The surface that this binder covers, on a DUF4326 domain-containing protein from Streptomyces europaeiscabiei, is made almost entirely of loops. They display positively charged arginines and lysines among tryptophans and smaller side chains. The binder is a helical minibinder of 94 residues. All structures and binding effects described here come from computation, not measurement.

Target sequence: MTDTATDPAVTRPARIQRRRIKGWRKPEGAVIVDRTSQWGNPFTVGTDADDRAHAAALYREWLENNSYEVHPPNSTPEHRQAMDRLRDWIITHAVALRGRDLVCWCPLPEPGQPDHCHAAVLLELANAPSTAA

Starting binder sequence: NHDQEVTEEDEKEHEKNIEEIVKIVEIVVEMGEEAFIKNEQNILDLIDEIMYSDKALRKLYKRIKKVKGKSPAVKAKLLKIVKFYLDNAEKYAY

Backbone model:
């Protein structure tokens, strides 16, 4: 018996839209990554970003390059320290997301269009090929 | 929007779900941040079953406010999560 459907790396994990409707359930094995969890995007539309695409780009820049813009009142050393700790936590624990679907509130993109959700950044981070050589 | 029809049977199920959530909340508020992080996804999964109902979320909020334990910071985080659902979840989409 061969069962290739159980290999998370082969099955391409997906981004799932969380719904606030009666009867909706998160798929088994999926991880909630919206703002209610440690995986949430700390960059807020309105305060830090113009729209969801911008917020996702800030999240990517932050995780990839440890670079981000903040505005008062978030331009304090205390805020920077909290951001550094959160970034470290995300990078350290990203392996736990490998092969798992990620759940956020963002609308799903049209086919062929970019996903304007920070969960897309997490999917890339968690499922990147190993380069530890 | 999020005030979908709620039957008497639904309200009984919400009370059961709220009790399950409160049991876990009591544990993590007593044990602290590490326990909270370990249980975060479980708590969110349970909230998913009632989050369509503002009435159920308000009941949950009131129940969590009454929880006592050694970690008021964990309790504050849990209250903030429920308030996020009540205020913003559908509007912010992330």

The binder lays its second helix across the target's Val31, Ile32, Thr36 and Ser37, while its fourth helix and tail reach the target's Arg35, Thr36 and Trp105. Each candidate is made by swapping binder residues in the template, meaning the best design so far, which is initially the starting sequence.

The first candidate, Asn88Ala, shortens a loop residue that has no steady contact with the target. Benchmarked against the template, it ranks far lower for predicted binding. Ala88 only grazes the target's Arg20. Binder Ile37 gains packing on the target's Gln38 and Trp89, but Phe84 loses the target's Arg35 and Glu90 loses its Arg20. The asparagine may help shape the loop that positions these neighbors.

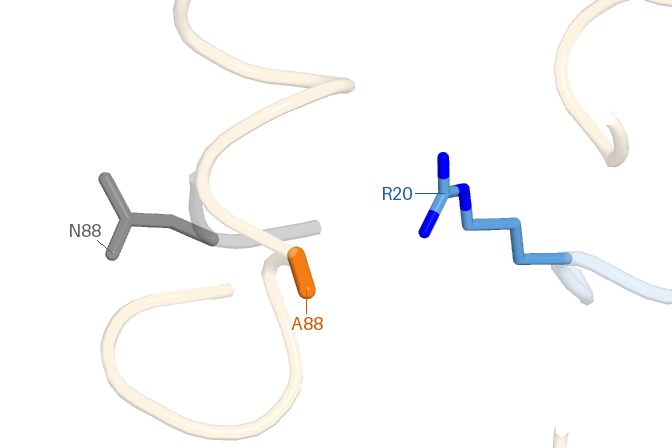
Asn88Ala beside target Arg20, with the old binder laid onto the new pose, the old side chain gray, the new one orange and the target blue. Here and below, any dashes link polar atoms that lie close in one sampled model; a bond that most other predictions lack is treated as absent in the text.

Ile81Gln/Phe84Lys changes two residues in the fourth helix. Both pack on the target's Thr36, and Phe84 also meets its Arg35. As a result of these swaps, predicted affinity decreases sharply, and the binder can no longer be placed with confidence. Losing hydrophobic cover while bringing a positive charge near an arginine is a plausible cause, though the two swaps cannot be judged separately.

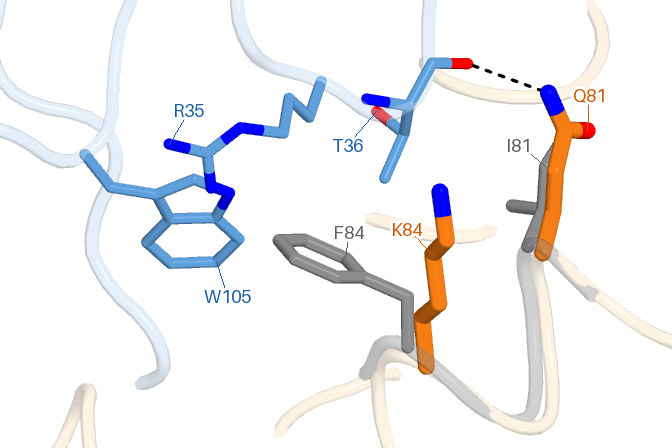
Ile81Gln/Phe84Lys with target Arg35, Thr36 and Trp105.

In Asp10Glu/Asn17Leu, both swaps fall in the first helix, where Asp10 forms a salt bridge with the target's Lys22 and Asn17 makes no lasting contact. The modeled pair appears to leave binding about the same, so the template stays. Glu10 keeps the bridge and Leu17 remains out of contact. Binder Ile37 picks up the target's Gln38 and Trp89, while Ala89 leaves its Trp105. Either acid seems able to reach the flexible lysine.

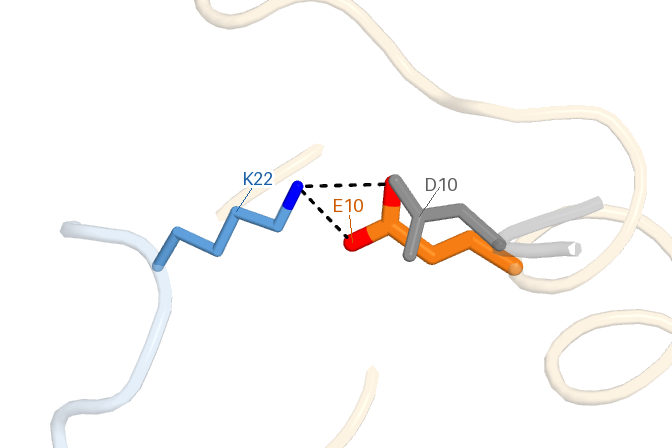
Asp10Glu with target Lys22.

Tyr92Asp puts a small acid in the tail, replacing a ring with no steady target contact. Relative to the template, it makes a far poorer binder in the prediction. No reliable pose emerges, and there is no lost contact of the tyrosine to explain why.

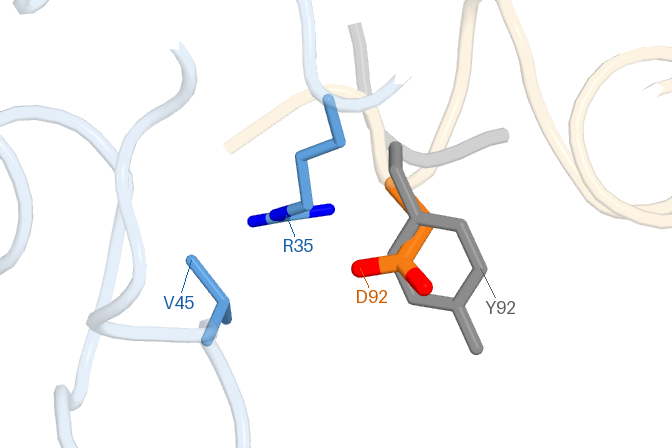
Tyr92Asp with target Arg35 and Val45.

Gln41Ile alters a second-helix residue that packs on the target's Val31 and Ile32 and hydrogen-bonds to the backbone of Ile32. The mutant is expected to bind much less avidly than the template, and its placement is uncertain. Isoleucine might seem a good match for such hydrophobic neighbors, but it cannot supply the side-chain hydrogen bond, which probably helps align the helix.

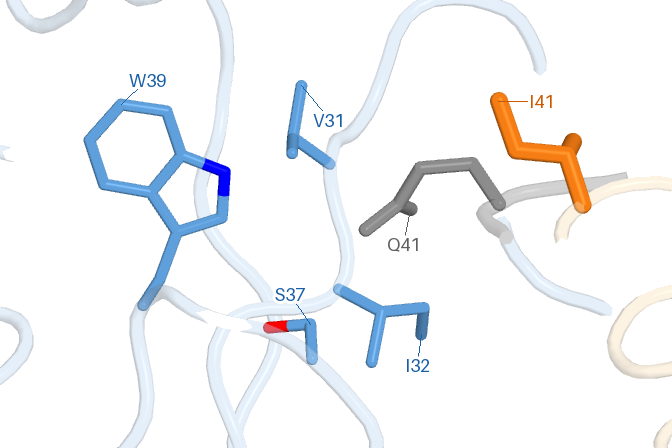
Gln41Ile with target Val31, Ile32, Ser37 and Trp39.

Ala93Phe enlarges a tail residue that packs on the target's Trp105 and shares a backbone hydrogen bond with its Cys106. When binding is computed, this variant binds more strongly and becomes the template. Phe93 packs on the same tryptophan without the backbone bond. Binder Ile37 gains the target's Trp89, and Ala89 loses its Trp105. The larger nonpolar surface of the ring likely makes up for those losses.

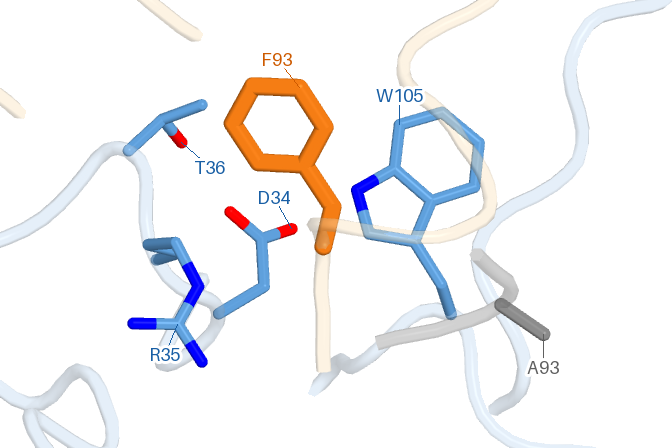
Ala93Phe with target Asp34, Arg35, Thr36 and Trp105, the old binder laid onto the new pose.

Glu33Gln/Tyr52Val neutralizes a second-helix acid with no regular contact and shrinks a loop residue resting on the target's Ile21 and Lys22. Against the template, which now carries Phe93, the candidate ranks lower for predicted binding. Val52 retains both partners, Gln33 brushes the target's Gln38, and binder His2 gains a hydrogen bond to its Arg20. Valine may cover less surface, or losing an acid may weaken attraction to this basic site.

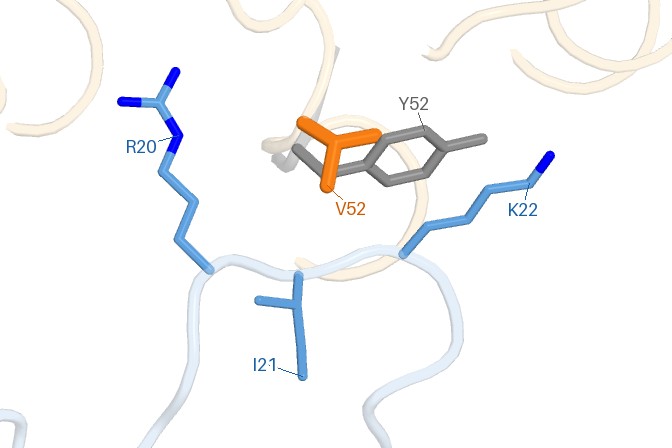
Tyr52Val with target Arg20, Ile21 and Lys22.

Tyr52Met/Phe93Val replaces two rings, one on the target's Ile21 and Lys22 and the other on its Trp105. With these swaps, computed affinity falls steeply. Met52 only skims the target's Arg20, Ile21 and Lys22, Val93 holds no steady contact, and binder Tyr94 loses a backbone hydrogen bond to the target's Arg35. Packing thins at both sites, and either could account for the drop.

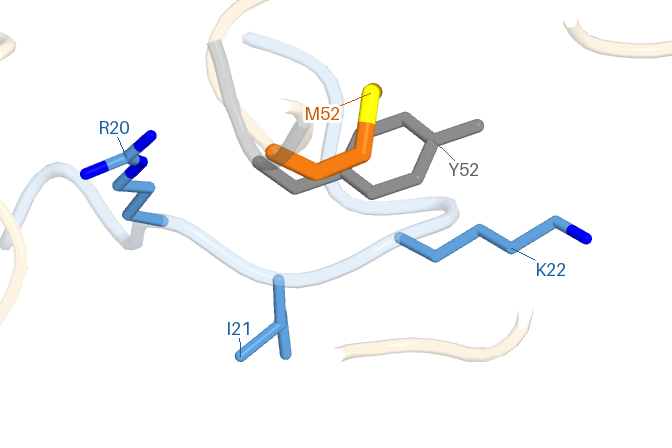
Tyr52Met with target Arg20, Ile21 and Lys22.

Tyr92Asp now returns in the template containing Phe93, where Tyr92 lightly touches the target's Arg35. Here the modeled swap appears to enhance binding, and it is carried forward. Asp92 makes no steady contact, and binder Tyr94 loses its hydrogen bonds to the target's Arg35, so contacts do not explain the gain. The backgrounds of the two attempts differ only at position 93, which suggests that phenylalanine arranges the tail in a way that suits an acid beside it.

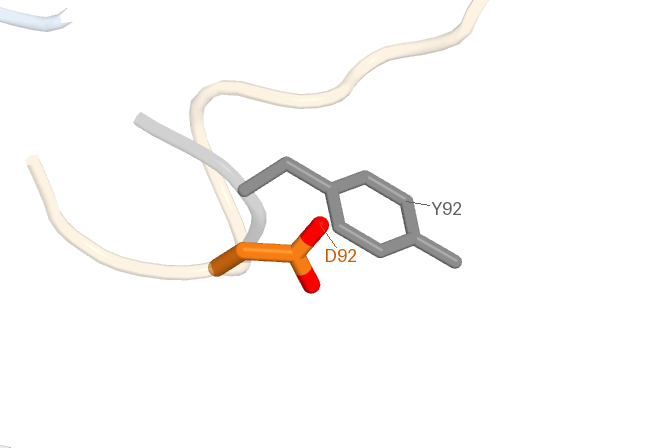
Tyr92Asp, with no target residue close enough to be drawn.

Lys77Arg exchanges one positive side chain for another at a fourth-helix position with no stable target contact. Relative to the template, it yields a poorer predicted binder. Arg77 just reaches the target's Gln38, and binder Tyr94 regains its backbone bond to the target's Arg35. Neither change offers an obvious reason for the decline.

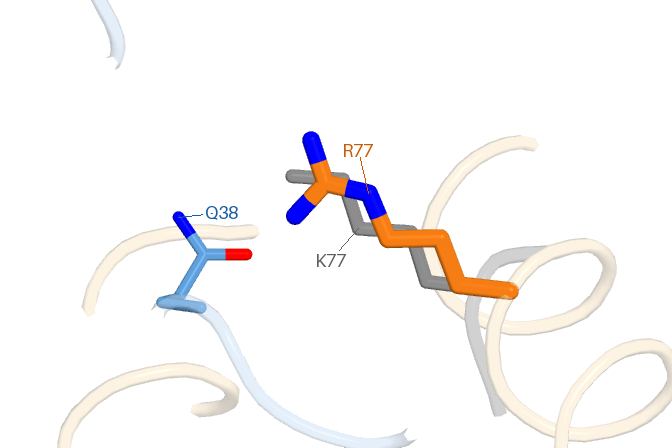
Lys77Arg with target Gln38.

Glu90Ala trims a loop residue that packs on the target's Arg20 and Trp105 and forms a salt bridge with that arginine. According to the model, the mutant should bind less avidly than the template. Ala90 still touches the tryptophan but loses the arginine altogether, so the glutamate's charge and reach probably matter here.

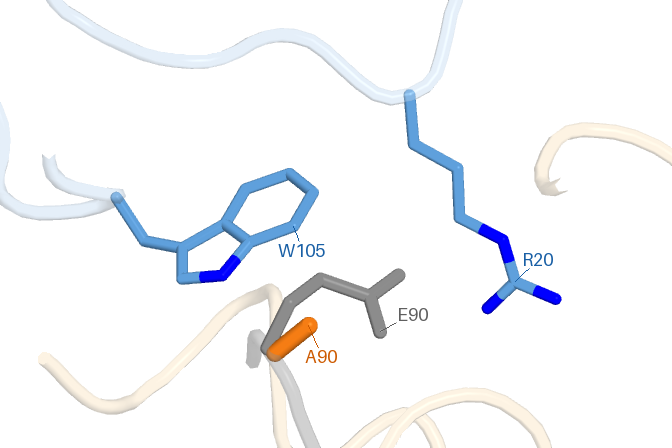
Glu90Ala with target Arg20 and Trp105.

Tyr52Asp/Phe93Tyr acts on two residues that, in the current template, pack on the target's Lys22 and on its Cys106 and Pro107, respectively. The variant is computed to bind far less strongly. Asp52 scarcely meets the lysine, Tyr93 shifts to the target's Arg52 and Trp105, and binder Tyr85 gains a hydrogen bond to its Thr36. An acid near a lysine does not guarantee a salt bridge, and lost packing at position 52 may be costly, although the shifted tail could also be responsible.

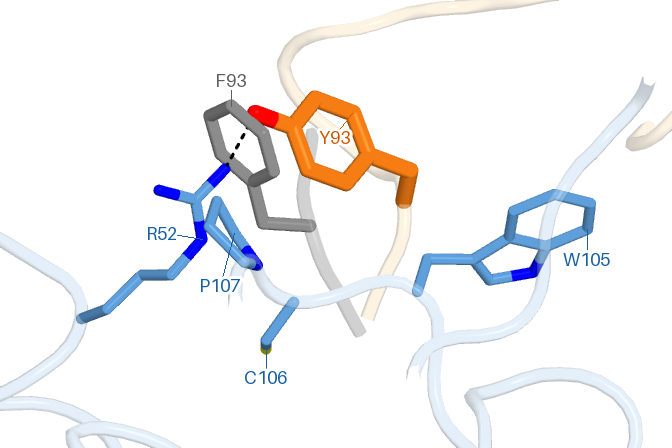
Phe93Tyr with target Arg52, Trp105, Cys106 and Pro107.

Asp45Trp places a large ring in the second helix, where the aspartate forms a salt bridge with the target's Lys26. Benchmarked against the template, it ranks lower for modeled binding. Trp45 packs on the lysine, binder Tyr85 gains a hydrogen bond to the target's Thr36, and Tyr94 meets its Asn41. These additions apparently do not repay the loss of the charge pair.

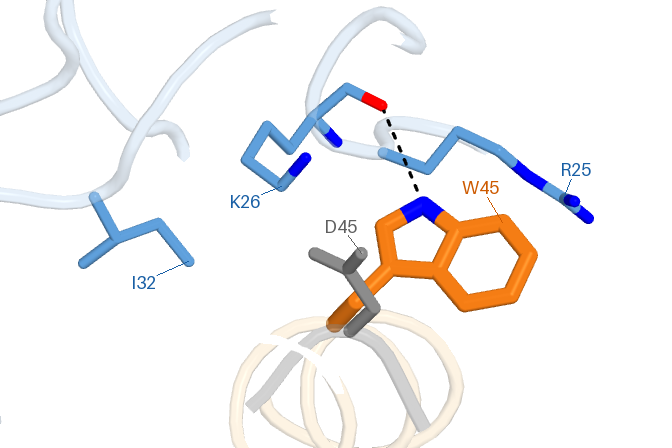
Asp45Trp with target Arg25, Lys26 and Ile32.

Leu44Ile/Glu90Ala changes the second-helix leucine lying on the target's Ile32, Thr36 and Ser37, along with the glutamate that contacts its Arg20 and Trp105. Predicted affinity decreases greatly, and no dependable pose is found. Glu90Ala alone does less harm on this template, so Leu44Ile likely adds to the loss. Isoleucine branches closer to the backbone than leucine and may fit this patch poorly.

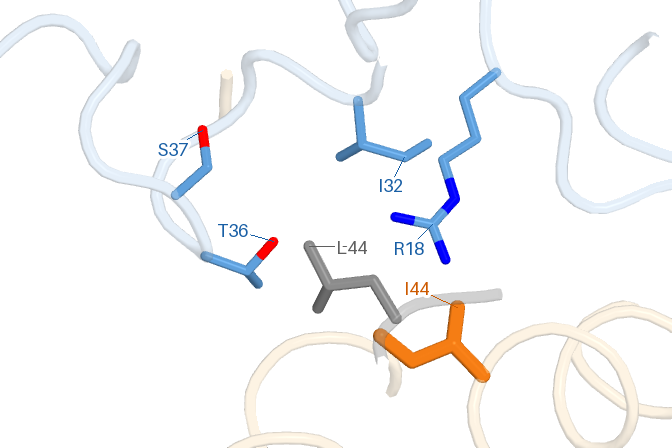
Leu44Ile with target Arg18, Ile32, Thr36 and Ser37.

Gln41Val/Phe93Gln replaces the glutamine that packs on the target's Val31 and Ile32 and bonds to the latter's backbone, together with the ring on its Cys106 and Pro107. In the model, the pair appears to impair binding severely, leaving the pose unresolved. Valine, like isoleucine, lacks the amide for that hydrogen bond, but the missing ring at position 93 may contribute too.

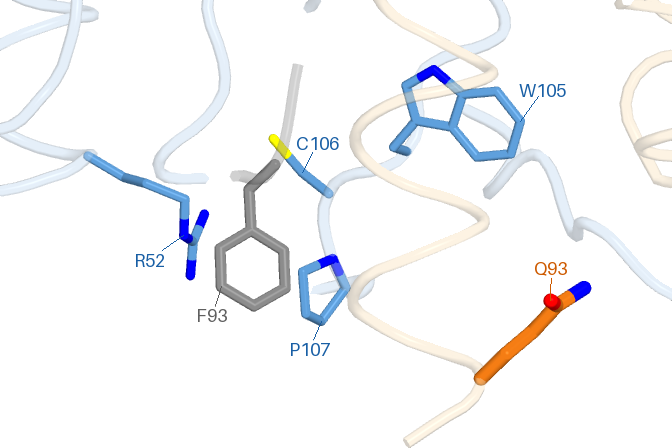
Phe93Gln with target Arg52, Trp105, Cys106 and Pro107, the variant laid onto the earlier design's pose.

Phe84Leu/Tyr85Thr shrinks adjacent residues in the fourth helix. Both pack on the target's Thr36 and Trp105. Tyr85 also packs on its Arg18 and Arg20, hydrogen-bonding to the first and, through its own backbone, to the second. Relative to the template, the pair makes a better predicted binder and is kept. Leu84 packs on the target's Arg35 and Thr36, while Thr85 retains the backbone bond and the tryptophan contact. Binder Leu86 gains a backbone hydrogen bond to the target's Arg20, and Asn88 now packs on its Trp105. Smaller side chains may let this segment settle closer, though neither swap can be credited alone.

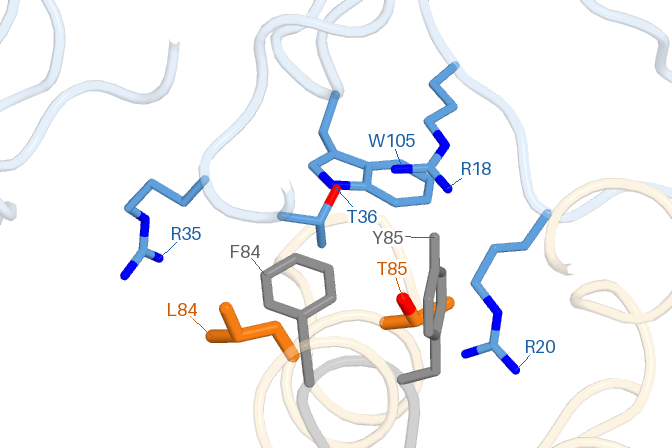
Phe84Leu/Tyr85Thr with target Arg18, Arg20, Arg35, Thr36 and Trp105.

This candidate, Phe84Leu/Tyr85Thr/Tyr92Asp/Ala93Phe relative to the start, is the best overall. It ranks far above the starting design for predicted binding, with a confidently modeled interface.

Final binder sequence: NHDQEVTEEDEKEHEKNIEEIVKIVEIVVEMGEEAFIKNEQNILDLIDEIMYSDKALRKLYKRIKKVKGKSPAVKAKLLKIVKLTLDNAEKDFY

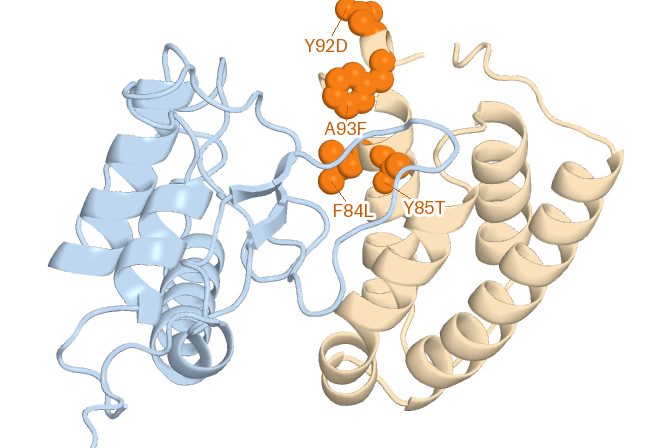
The whole final complex, with the target pale blue, the binder pale orange and the side chains that differ from the start as orange spheres.

The predictions favor a binder that answers this target's positive charges with acids. Binder Asp10 (or glutamate), Asp45, Asp48 and Asp54 pair with the target's Lys22, Lys26, Arg18 and Arg20, respectively, although the last two acids are untested by swaps. Along the second helix, the favored residues are a hydrogen-bonding glutamine at 41 and leucine at 44, both against the target's Ile32. Binder Met51, also untested, packs among the target's Arg18, Arg20, Trp24 and Trp105, and tyrosine at 52 covers its Ile21 and Lys22.

In the fourth helix, the models favor hydrophobic residues at 81 and 84 over the target's Thr36, with Leu84 and Thr85 as a compact pair and backbone hydrogen bonds from 85 and 86 to its Arg20. Asn88, Glu90 and Phe93 are worth keeping, although the last two show no steady contact in the final complex, and Asp92 is favored only with Phe93 beside it. The predictions argue against branched hydrophobic residues at 41, a bulky ring in place of the acid at 45, arginine at 77, and making 81 and 84 polar together.